Biochemist: The target is PhnH, a protein of the phosphonate C-P lyase system in Pseudomonadota, and the binder is a 63-residue minibinder.

Target sequence: MKHECIWLADVQQRVFRELVEAFSRPGEVRDLTPWLDGATAQRAVLATLMDGETTLADPHARLGAADWPLLQARIGTAEDARYVVADGRRAPGFEPALGTLESPESGATLLIEVAAVGSGPLALELAGPGIDGPGIDGRRELRLDGLHPDWLLRRADWTAGFPLGVDILFTDATRIVALPRTTRAAPMGNPPT

Starting binder: SEEYEEMIEELKKLLEEVDDDDEFLKDLIEDMIDKMKEMGENPLVLIIFDFFIRFVKRKMRRR

Backbone model:
């Protein structure tokens, strides 16, 4: 019986370095394929970030009973957990923790799986810090496939009271991209003719 | 700001506490200090710092 590589300490350190880069450059797509060995990107991110001191909510039943002992996270509700794992094709159906003024970093991080990161019919114009490099404001296009439209509608409300808000990591099977609360995001549509 | 300087000092303290032979974790912390200096007092620093510190402290507890 094979043991997944994503639980190896050296793999988790590599995935973690990719996560730091993704959040430092919002909207930049990063490919985790070298570290996955058949696991999904969402699973690798969970394996990297979860421990016994973190709370994780699974409102869309992404995880089975066998996953929880491996992750070792404390089970939380979607409304109070520090991490929420979600299926992007479904509407959120919850209101996440937004943090406090004393500890804005306690707002939830949403790990949202989509069908494709970097391609697809949804085009977003992103603007904000880090897009053109660490500490550098910029603009960038991000394409996604398989994201229920309520996610962006609710995100607009969740991040309206900066510094409170949530941070999003989108994953597909192999790729990640970050959309932290600091990033302004607007659909780039073709208006009807 | 005082909050930003405290974050840098916490990373420097962790760097001193990492096992001398754990080159990957030492490099990770040094790169994070450099990244924070490049980013300056940028709101992204707060987000990244939180999950960075949690990850590093977890890895330091493992033996």
């Amino acid at each position: 019986m094979k043991h997944e590589c994503i639980w190896l300490a050296d793999v988790q350190q590599r995935v973690f370095r990719e996560l730091v880069e993704a959040f430092s450059r919002p909207g930049e797509v990063r490919d985790l394929t070298p570290w996955l060995d058949g696991a999904t990107a969402q699973r690798a991110v969970l394996a990297t970030l979860m421990d016994g001191e973190t709370t994780l909510a699974d409102p869309h039943a992404r995880l089975g009973a066998a996953d929880w002992p491996l992750l070792q996270a404390r089970i939380g509700t979607a409304e109070d957990a520090r991490y929420v794992v979600a299926d992007g094709r479904r509407a959120p159906g919850f209101e996440p923790a937004l943090g406090t003024l004393e500890s804005p970093e306690s707002g939830a991080t949403l790990l949202i799986e989509v069908a494709a990161v970097g391609s697809g019919p949804l085009a977003l114009e992103l603007a904000g810090p880090g897009i053109d490099g660490p500490g550098i404001d910029g603009r960038r296009e991000l394409r996604l496939d398989g994201l229920h439209p309520d996610w962006l509608l609710r995100r607009a409300d969740w991040t309206a009271g900066f510094p409170l808000g949530v941070d999003i990591l989108f994953t597909d099977a192999t790729r990640i991209v970050a959309l932290p609360r600091t990033t302004r995001a607007a659909p780039m549509g073709n208006p009807p003719t | 700001s005082e909050e930003y300087e405290e974050m840098i000092e916490e990373l420097k303290k962790l760097l001193e506490e990492v096992d001398d032979d754990d080159e990957f974790l030492k490099d990770l912390i040094e790169d994070m200090i450099d990244k924070m200096k490049e980013m300056g007092e940028n709101p992204l620093v707060l987000i990244i710092f939180d999950f960075f510190i949690r990850f590093v402290k977890r890895k330091m507890r493992r033996r």

What is the site like?

Structural biologist: The binder's second and third helices cover a largely helical surface. Target Phe16, Val20 and Phe23 form a hydrophobic patch, with Gln12, Arg17, Glu21 and Arg82 around it. Every structure and effect on binding here is computed rather than measured.

Biochemist: Take the binder with asparagine 42 to phenylalanine, isoleucine 47 to leucine and phenylalanine 55 to histidine. Is that variant predicted to bind worse than the start?

Structural biologist: Yes, far worse. Binder Phe55 lies against target Gln12, Gln13, Phe16 and Thr48, whereas histidine keeps only Phe16. Leu47 leaves target Phe23 and Asp167 for Glu105, and position 42 stays peripheral. Lost hydrophobic packing is the likely cost. The start remains the incumbent, the best design so far.

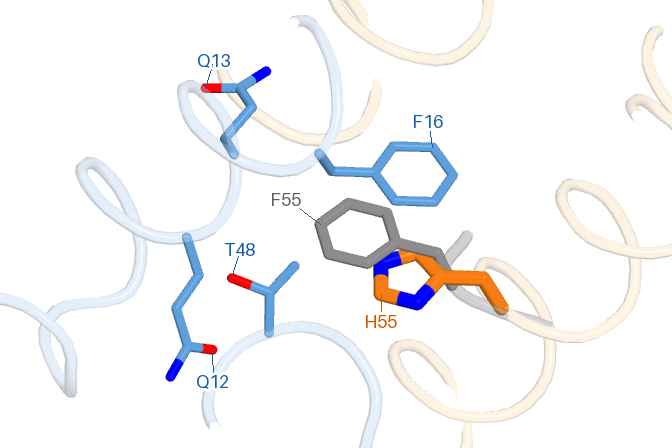
Phenylalanine 55 to histidine near target Gln12, Gln13, Phe16 and Thr48, with the old side chain gray, the new one orange and target residues blue. Each close-up shows one of several predicted models, with close polar atoms joined by dashes; some don't hold up in repeat predictions, and the text doesn't count them.

Biochemist: Would aspartate 50 to valine, phenylalanine 52 to methionine and arginine 61 to histidine be expected to raise or lower binding?

Structural biologist: Lower it, most likely. Binder Asp50 loses its salt bridge to target Arg82, and binder Arg61 its bridge to target Glu53. Met52 still meets target Phe16. The missing charge pairs may matter, but neither is tested alone.

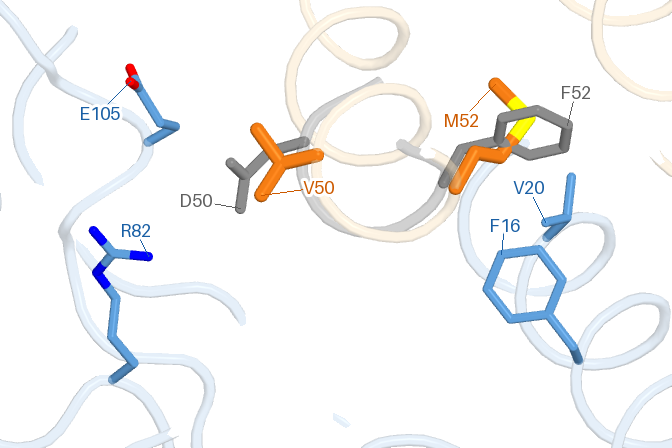
Aspartate 50 to valine and phenylalanine 52 to methionine, with target Phe16, Val20, Arg82 and Glu105.

Biochemist: Does predicted affinity rise or fall with aspartate 31 to phenylalanine and leucine 44 to phenylalanine?

Structural biologist: It falls. Phe31 rests along target Arg17, Val20 and Glu21 but cannot replace the aspartate's salt bridge to Arg17. Binder Leu44 nestles among target Pro26, Pro129 and Pro180; the bulkier ring leaves the first two for Phe23 and Asp167, apparently crowding binder Ile47.

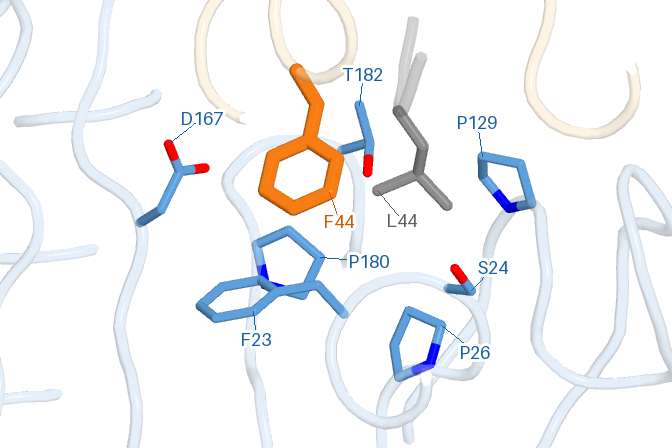
Leucine 44 to phenylalanine, with target Phe23, Pro26, Pro129, Asp167 and Pro180.

Biochemist: Is leucine 44 to phenylalanine, with isoleucine 48 to histidine and arginine 54 to tyrosine, expected to weaken binding?

Structural biologist: Yes, greatly. Phe44 abandons the prolines for target Phe23 and Ser24, where binder Ile48 sat, and the more polar His48 turns to target Asp167. Tyr54 removes a like charge near target Arg82, but any relief seems outweighed by disturbed packing.

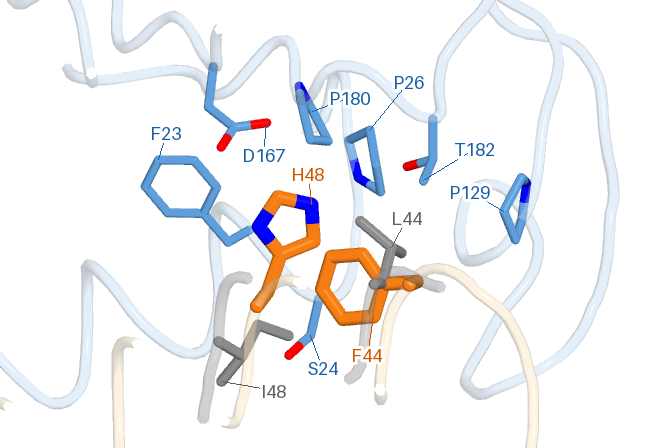
Leucine 44 to phenylalanine and isoleucine 48 to histidine, with target Phe23, Ser24, Pro26, Pro129 and Asp167.

Biochemist: Would lysine 35 to serine, glutamate 38 to aspartate and phenylalanine 51 to asparagine raise or lower predicted binding?

Structural biologist: Lower it sharply, and the binder shifts position. Binder Phe51 covers target Phe16, Val20 and Phe23, which small, polar asparagine leaves behind. Ser35 cannot keep the lysine's salt bridge to target Glu21, while position 38 stays marginal. Uncovering the hydrophobic patch probably contributes.

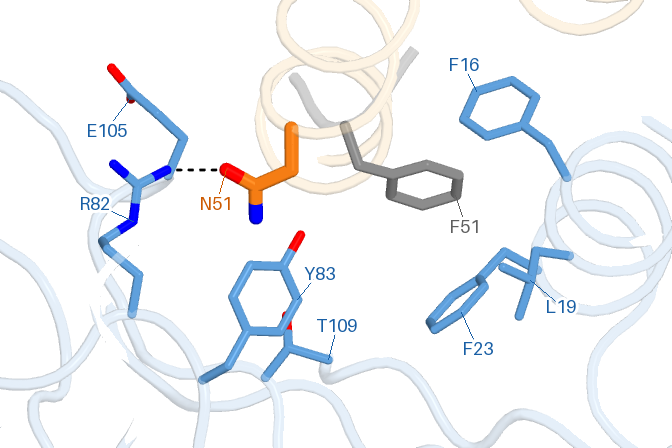
Phenylalanine 51 to asparagine, with target Phe16, Leu19, Phe23, Arg82 and Tyr83.

Biochemist: Do phenylalanine 51 to tyrosine, phenylalanine 55 to arginine and lysine 59 to arginine gain or lose affinity in the model?

Structural biologist: They lose it. Tyr51 swings off the patch to hydrogen-bond with target Tyr83. Arg55 gives up target Gln12 and Gln13 for the backbone of Thr48 and Leu49 and a salt bridge to Asp51. Arg59 keeps the bond to target Gln12 and adds Thr48. The binder shifts, and these polar gains seemingly fail to repay the lost packing.

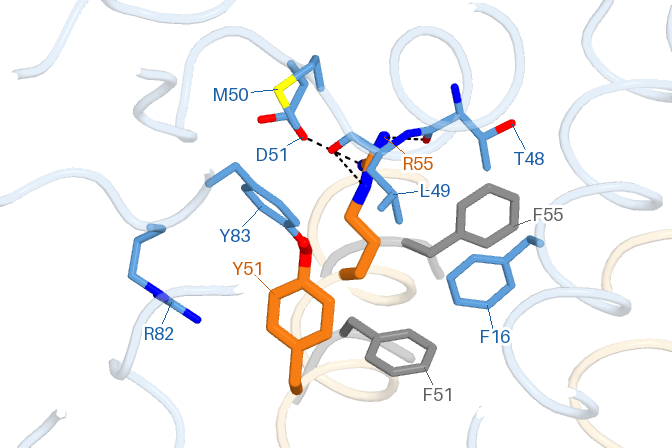
Phenylalanine 55 to arginine and phenylalanine 51 to tyrosine, with target Phe16, Thr48, Leu49, Asp51 and Tyr83.

Biochemist: Are leucine 28 to threonine and lysine 59 to histidine predicted to make binding worse?

Structural biologist: Yes, worse. Binder Leu28 leans on target Phe16 and Arg17; shorter threonine hydrogen-bonds to Gln13 instead. His59 drops the bond to target Gln12, but binder Arg58 and Arg62 take that partner over, so I suspect position 28 more.

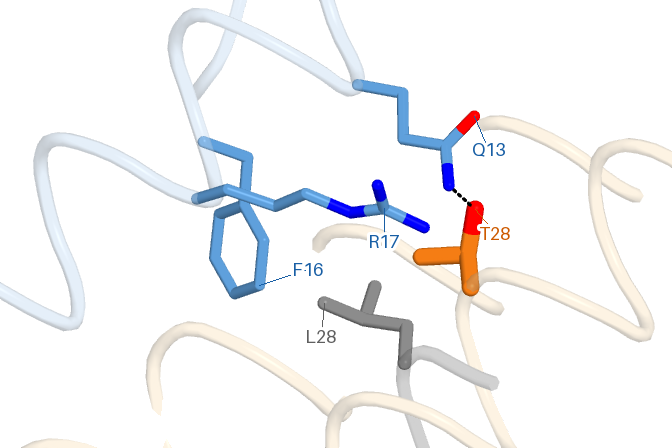
Leucine 28 to threonine, with target Gln13, Phe16 and Arg17.

Biochemist: Would arginine 58 to lysine and lysine 59 to glutamine be expected to raise or lower binding?

Structural biologist: Raise it substantially, making this variant the incumbent. Binder Arg58 hydrogen-bonds to the backbone of target Thr48 and Met50. Lysine keeps those bonds and adds Ala47's backbone and Gln12, probably because its compact ammonium group fits among the oxygens. Gln59 gives up the bond to target Gln12, and binder Arg62 gains one to target Trp7's backbone. The two edits share the credit.

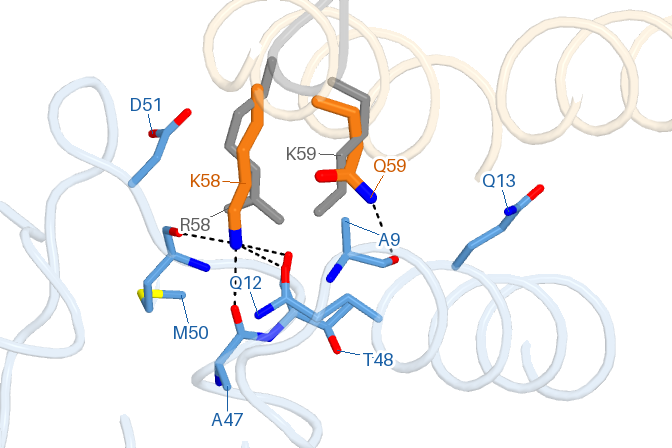
Arginine 58 to lysine and lysine 59 to glutamine, with target Gln12, Ala47, Thr48, Met50 and Asp51.

Biochemist: Against that incumbent, do leucine 25 to valine and leucine 28 to isoleucine gain or lose predicted affinity?

Structural biologist: They lose it. Position 25 had only grazed target Gln13. Ile28, like threonine, meets target Gln13 rather than Phe16 and Arg17. Both replacements branch next to the backbone, suggesting that leucine's shape matters as well as its hydrophobicity.

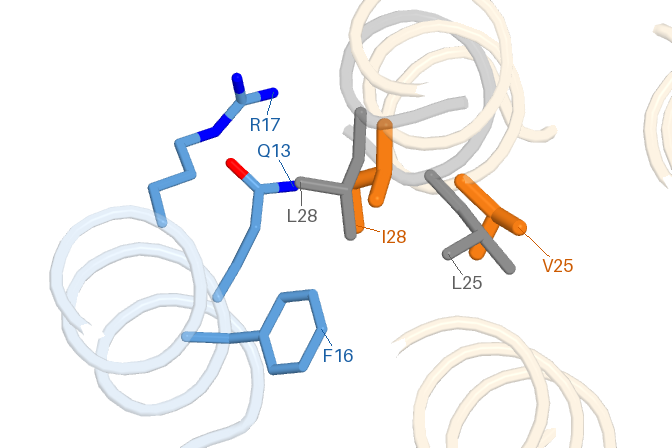
Leucine 28 to isoleucine and leucine 25 to valine, with target Gln13, Phe16 and Arg17.

Biochemist: Should leucine 44 to phenylalanine with leucine 46 to isoleucine bind worse in the model?

Structural biologist: Yes, much worse. Phe44 keeps target Pro180 and finds Phe23, but loses Ser24, Pro26, Pro129 and Thr182. Position 46 only brushes the target either way. Phe44 has now accompanied losses with different partner edits, so the niche probably suits leucine better.

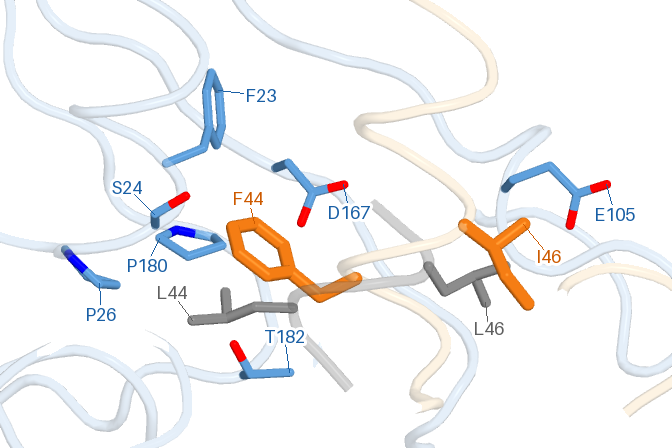
Leucine 44 to phenylalanine and leucine 46 to isoleucine, with target Phe23, Ser24, Pro26, Glu105 and Pro180.

Biochemist: Would glutamate 9 to glutamine, phenylalanine 51 to methionine and phenylalanine 52 to threonine raise or lower expected binding?

Structural biologist: Raise it, most likely, and all three carry forward. Met51 keeps target Phe16 and Phe23 and trades Tyr83 and Thr109 for Leu19. Flexible and nonpolar, it may fit the patch better than a ring. Thr52 largely withdraws from target Phe16, binder Met32 settles against target Val20, and position 9 stays outside the interface.

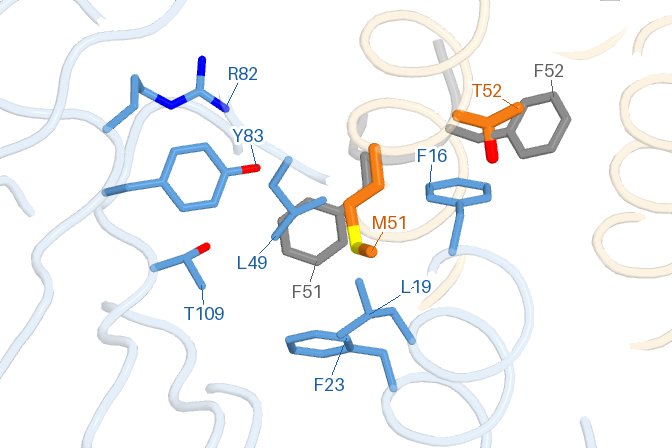
Phenylalanine 51 to methionine and phenylalanine 52 to threonine, with target Phe16, Leu19, Phe23, Tyr83 and Thr109.

Biochemist: What about aspartate 27 to tyrosine and lysine 58 to asparagine: a predicted gain or loss?

Structural biologist: A loss. Position 27 skims target Arg17 either way. Asn58 still touches target Asp51 but appears too short for the lysine's hydrogen bonds to Gln12 and the backbone of Ala47, Thr48 and Met50. That supports Lys58 as an anchor.

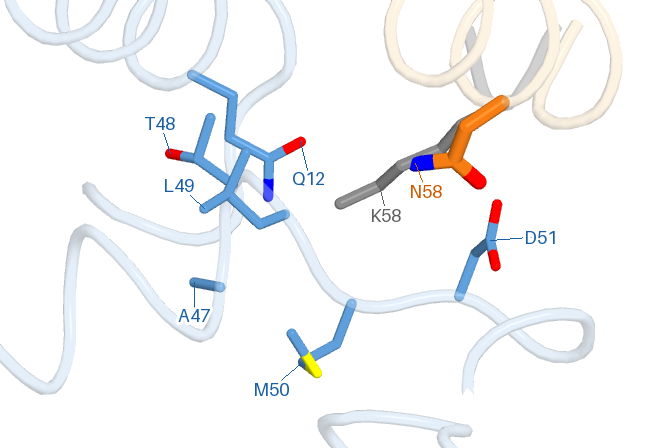
Lysine 58 to asparagine, with target Gln12, Ala47, Thr48, Met50 and Asp51.

Biochemist: Are isoleucine 47 to arginine and aspartate 50 to asparagine expected to weaken binding?

Structural biologist: No, it is about equal, so the incumbent stays. Arg47 retains isoleucine's contact with target Phe23, bridges to Asp167 and hydrogen-bonds to Thr109. Asn50 loses the salt bridge to target Arg82. The effects may cancel, or both may be small.

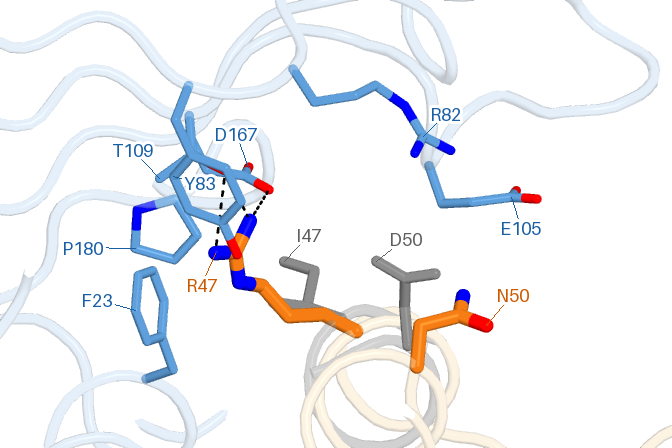
Isoleucine 47 to arginine and aspartate 50 to asparagine, with target Phe23, Arg82, Thr109 and Asp167.

Biochemist: Would phenylalanine 24 to alanine, isoleucine 29 to valine and asparagine 42 to aspartate raise or lower predicted binding?

Structural biologist: Raise it, giving a new incumbent. Ala24 keeps the backbone hydrogen bond to target Gln13, which needs no ring. Position 29 stays off the target, and Asp42 moves from target Gly135 to the edge of Pro129 and Gly130. Binder Lys35 gains a hydrogen bond to target Ser24, but the contacts don't clearly explain the improvement.

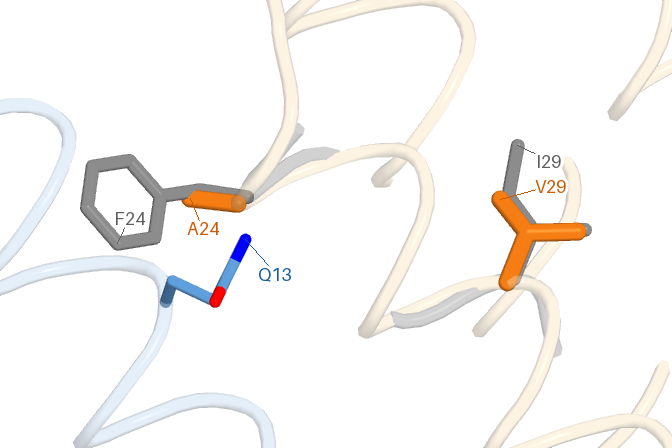
Phenylalanine 24 to alanine and isoleucine 29 to valine, with target Gln13.

Biochemist: Do lysine 26 to arginine, leucine 46 to lysine and arginine 62 to glutamine gain or lose modelled affinity?

Structural biologist: Neither, so they are not kept. Lys46 turns a simple contact with target Glu105 into a salt bridge, while Gln62 loses arginine's hydrogen bonds to target Trp7 and Gln12. Binder Asp50 also releases target Arg82, and position 26 remains uninvolved. Gains and losses plausibly balance.

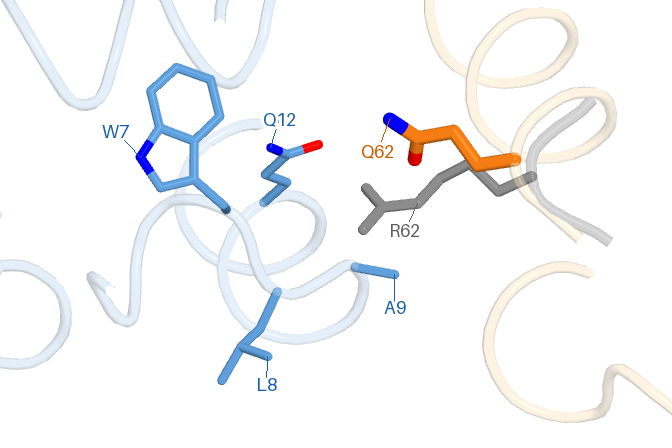
Arginine 62 to glutamine, with target Trp7, Leu8, Ala9 and Gln12.

Biochemist: Are glutamate 5 to lysine, aspartate 27 to glutamine and isoleucine 48 to valine predicted to worsen binding?

Structural biologist: No, it is about the same. Val48 meets target Val20 as isoleucine does, position 27 still skims target Arg17, and position 5 makes no lasting contact. The incumbent stands.

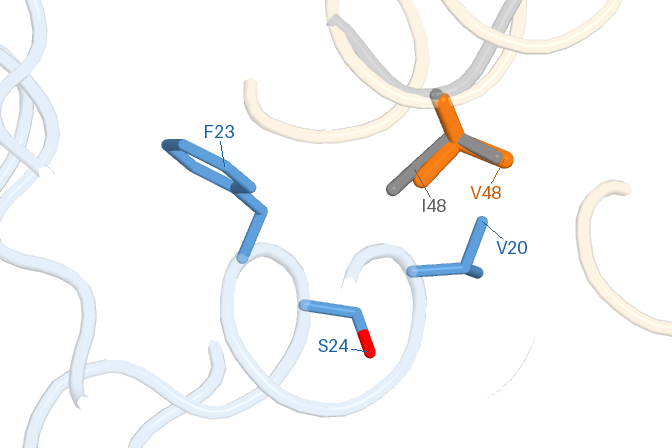
Isoleucine 48 to valine, with target Val20, Phe23 and Ser24.

Biochemist: Which design is best overall?

Structural biologist: The one carrying Gln9, Ala24, Val29, Asp42, Met51, Thr52, Lys58 and Gln59. It is predicted to bind far better than the start, with a confidently modelled interface.

Final binder: SEEYEEMIQELKKLLEEVDDDDEALKDLVEDMIDKMKEMGEDPLVLIIFDMTIRFVKKQMRRR

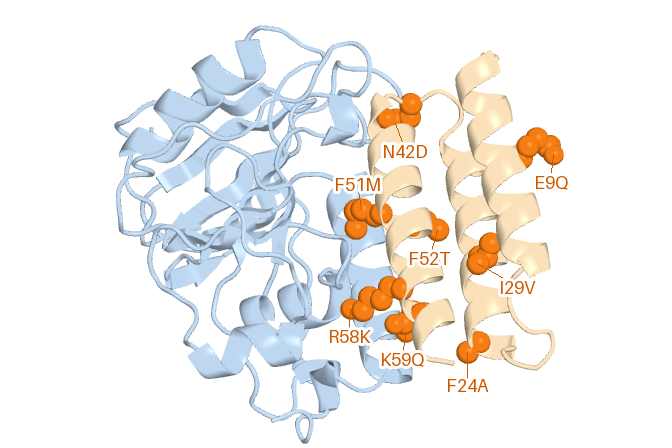
The whole final complex, with the target pale blue, the binder pale orange and side chains that differ from the start as orange spheres.

Biochemist: So what does this target want from a binder?

Structural biologist: The predictions favor a nonpolar center: binder Met51 against target Phe16, Leu19 and Phe23, binder Phe55 and Leu28 flanking target Phe16, and binder Leu44 among the target's prolines. Binder position 48 accepts isoleucine or valine, and 47 isoleucine or, alongside Asn50, arginine.

At the rim, they favor binder Lys58 reaching target Gln12 and the backbone of Ala47, Thr48 and Met50. Binder Asp31 and Lys35 pair with target Arg17 and Glu21, though their individual worth is untested.

They disfavor phenylalanine at binder position 44, polar replacements at 51 and 55, threonine or isoleucine at 28, histidine at 48 and asparagine at 58. Because edits come in groups, these preferences are inferences, but trading central packing for extra polar contacts is repeatedly predicted to weaken binding.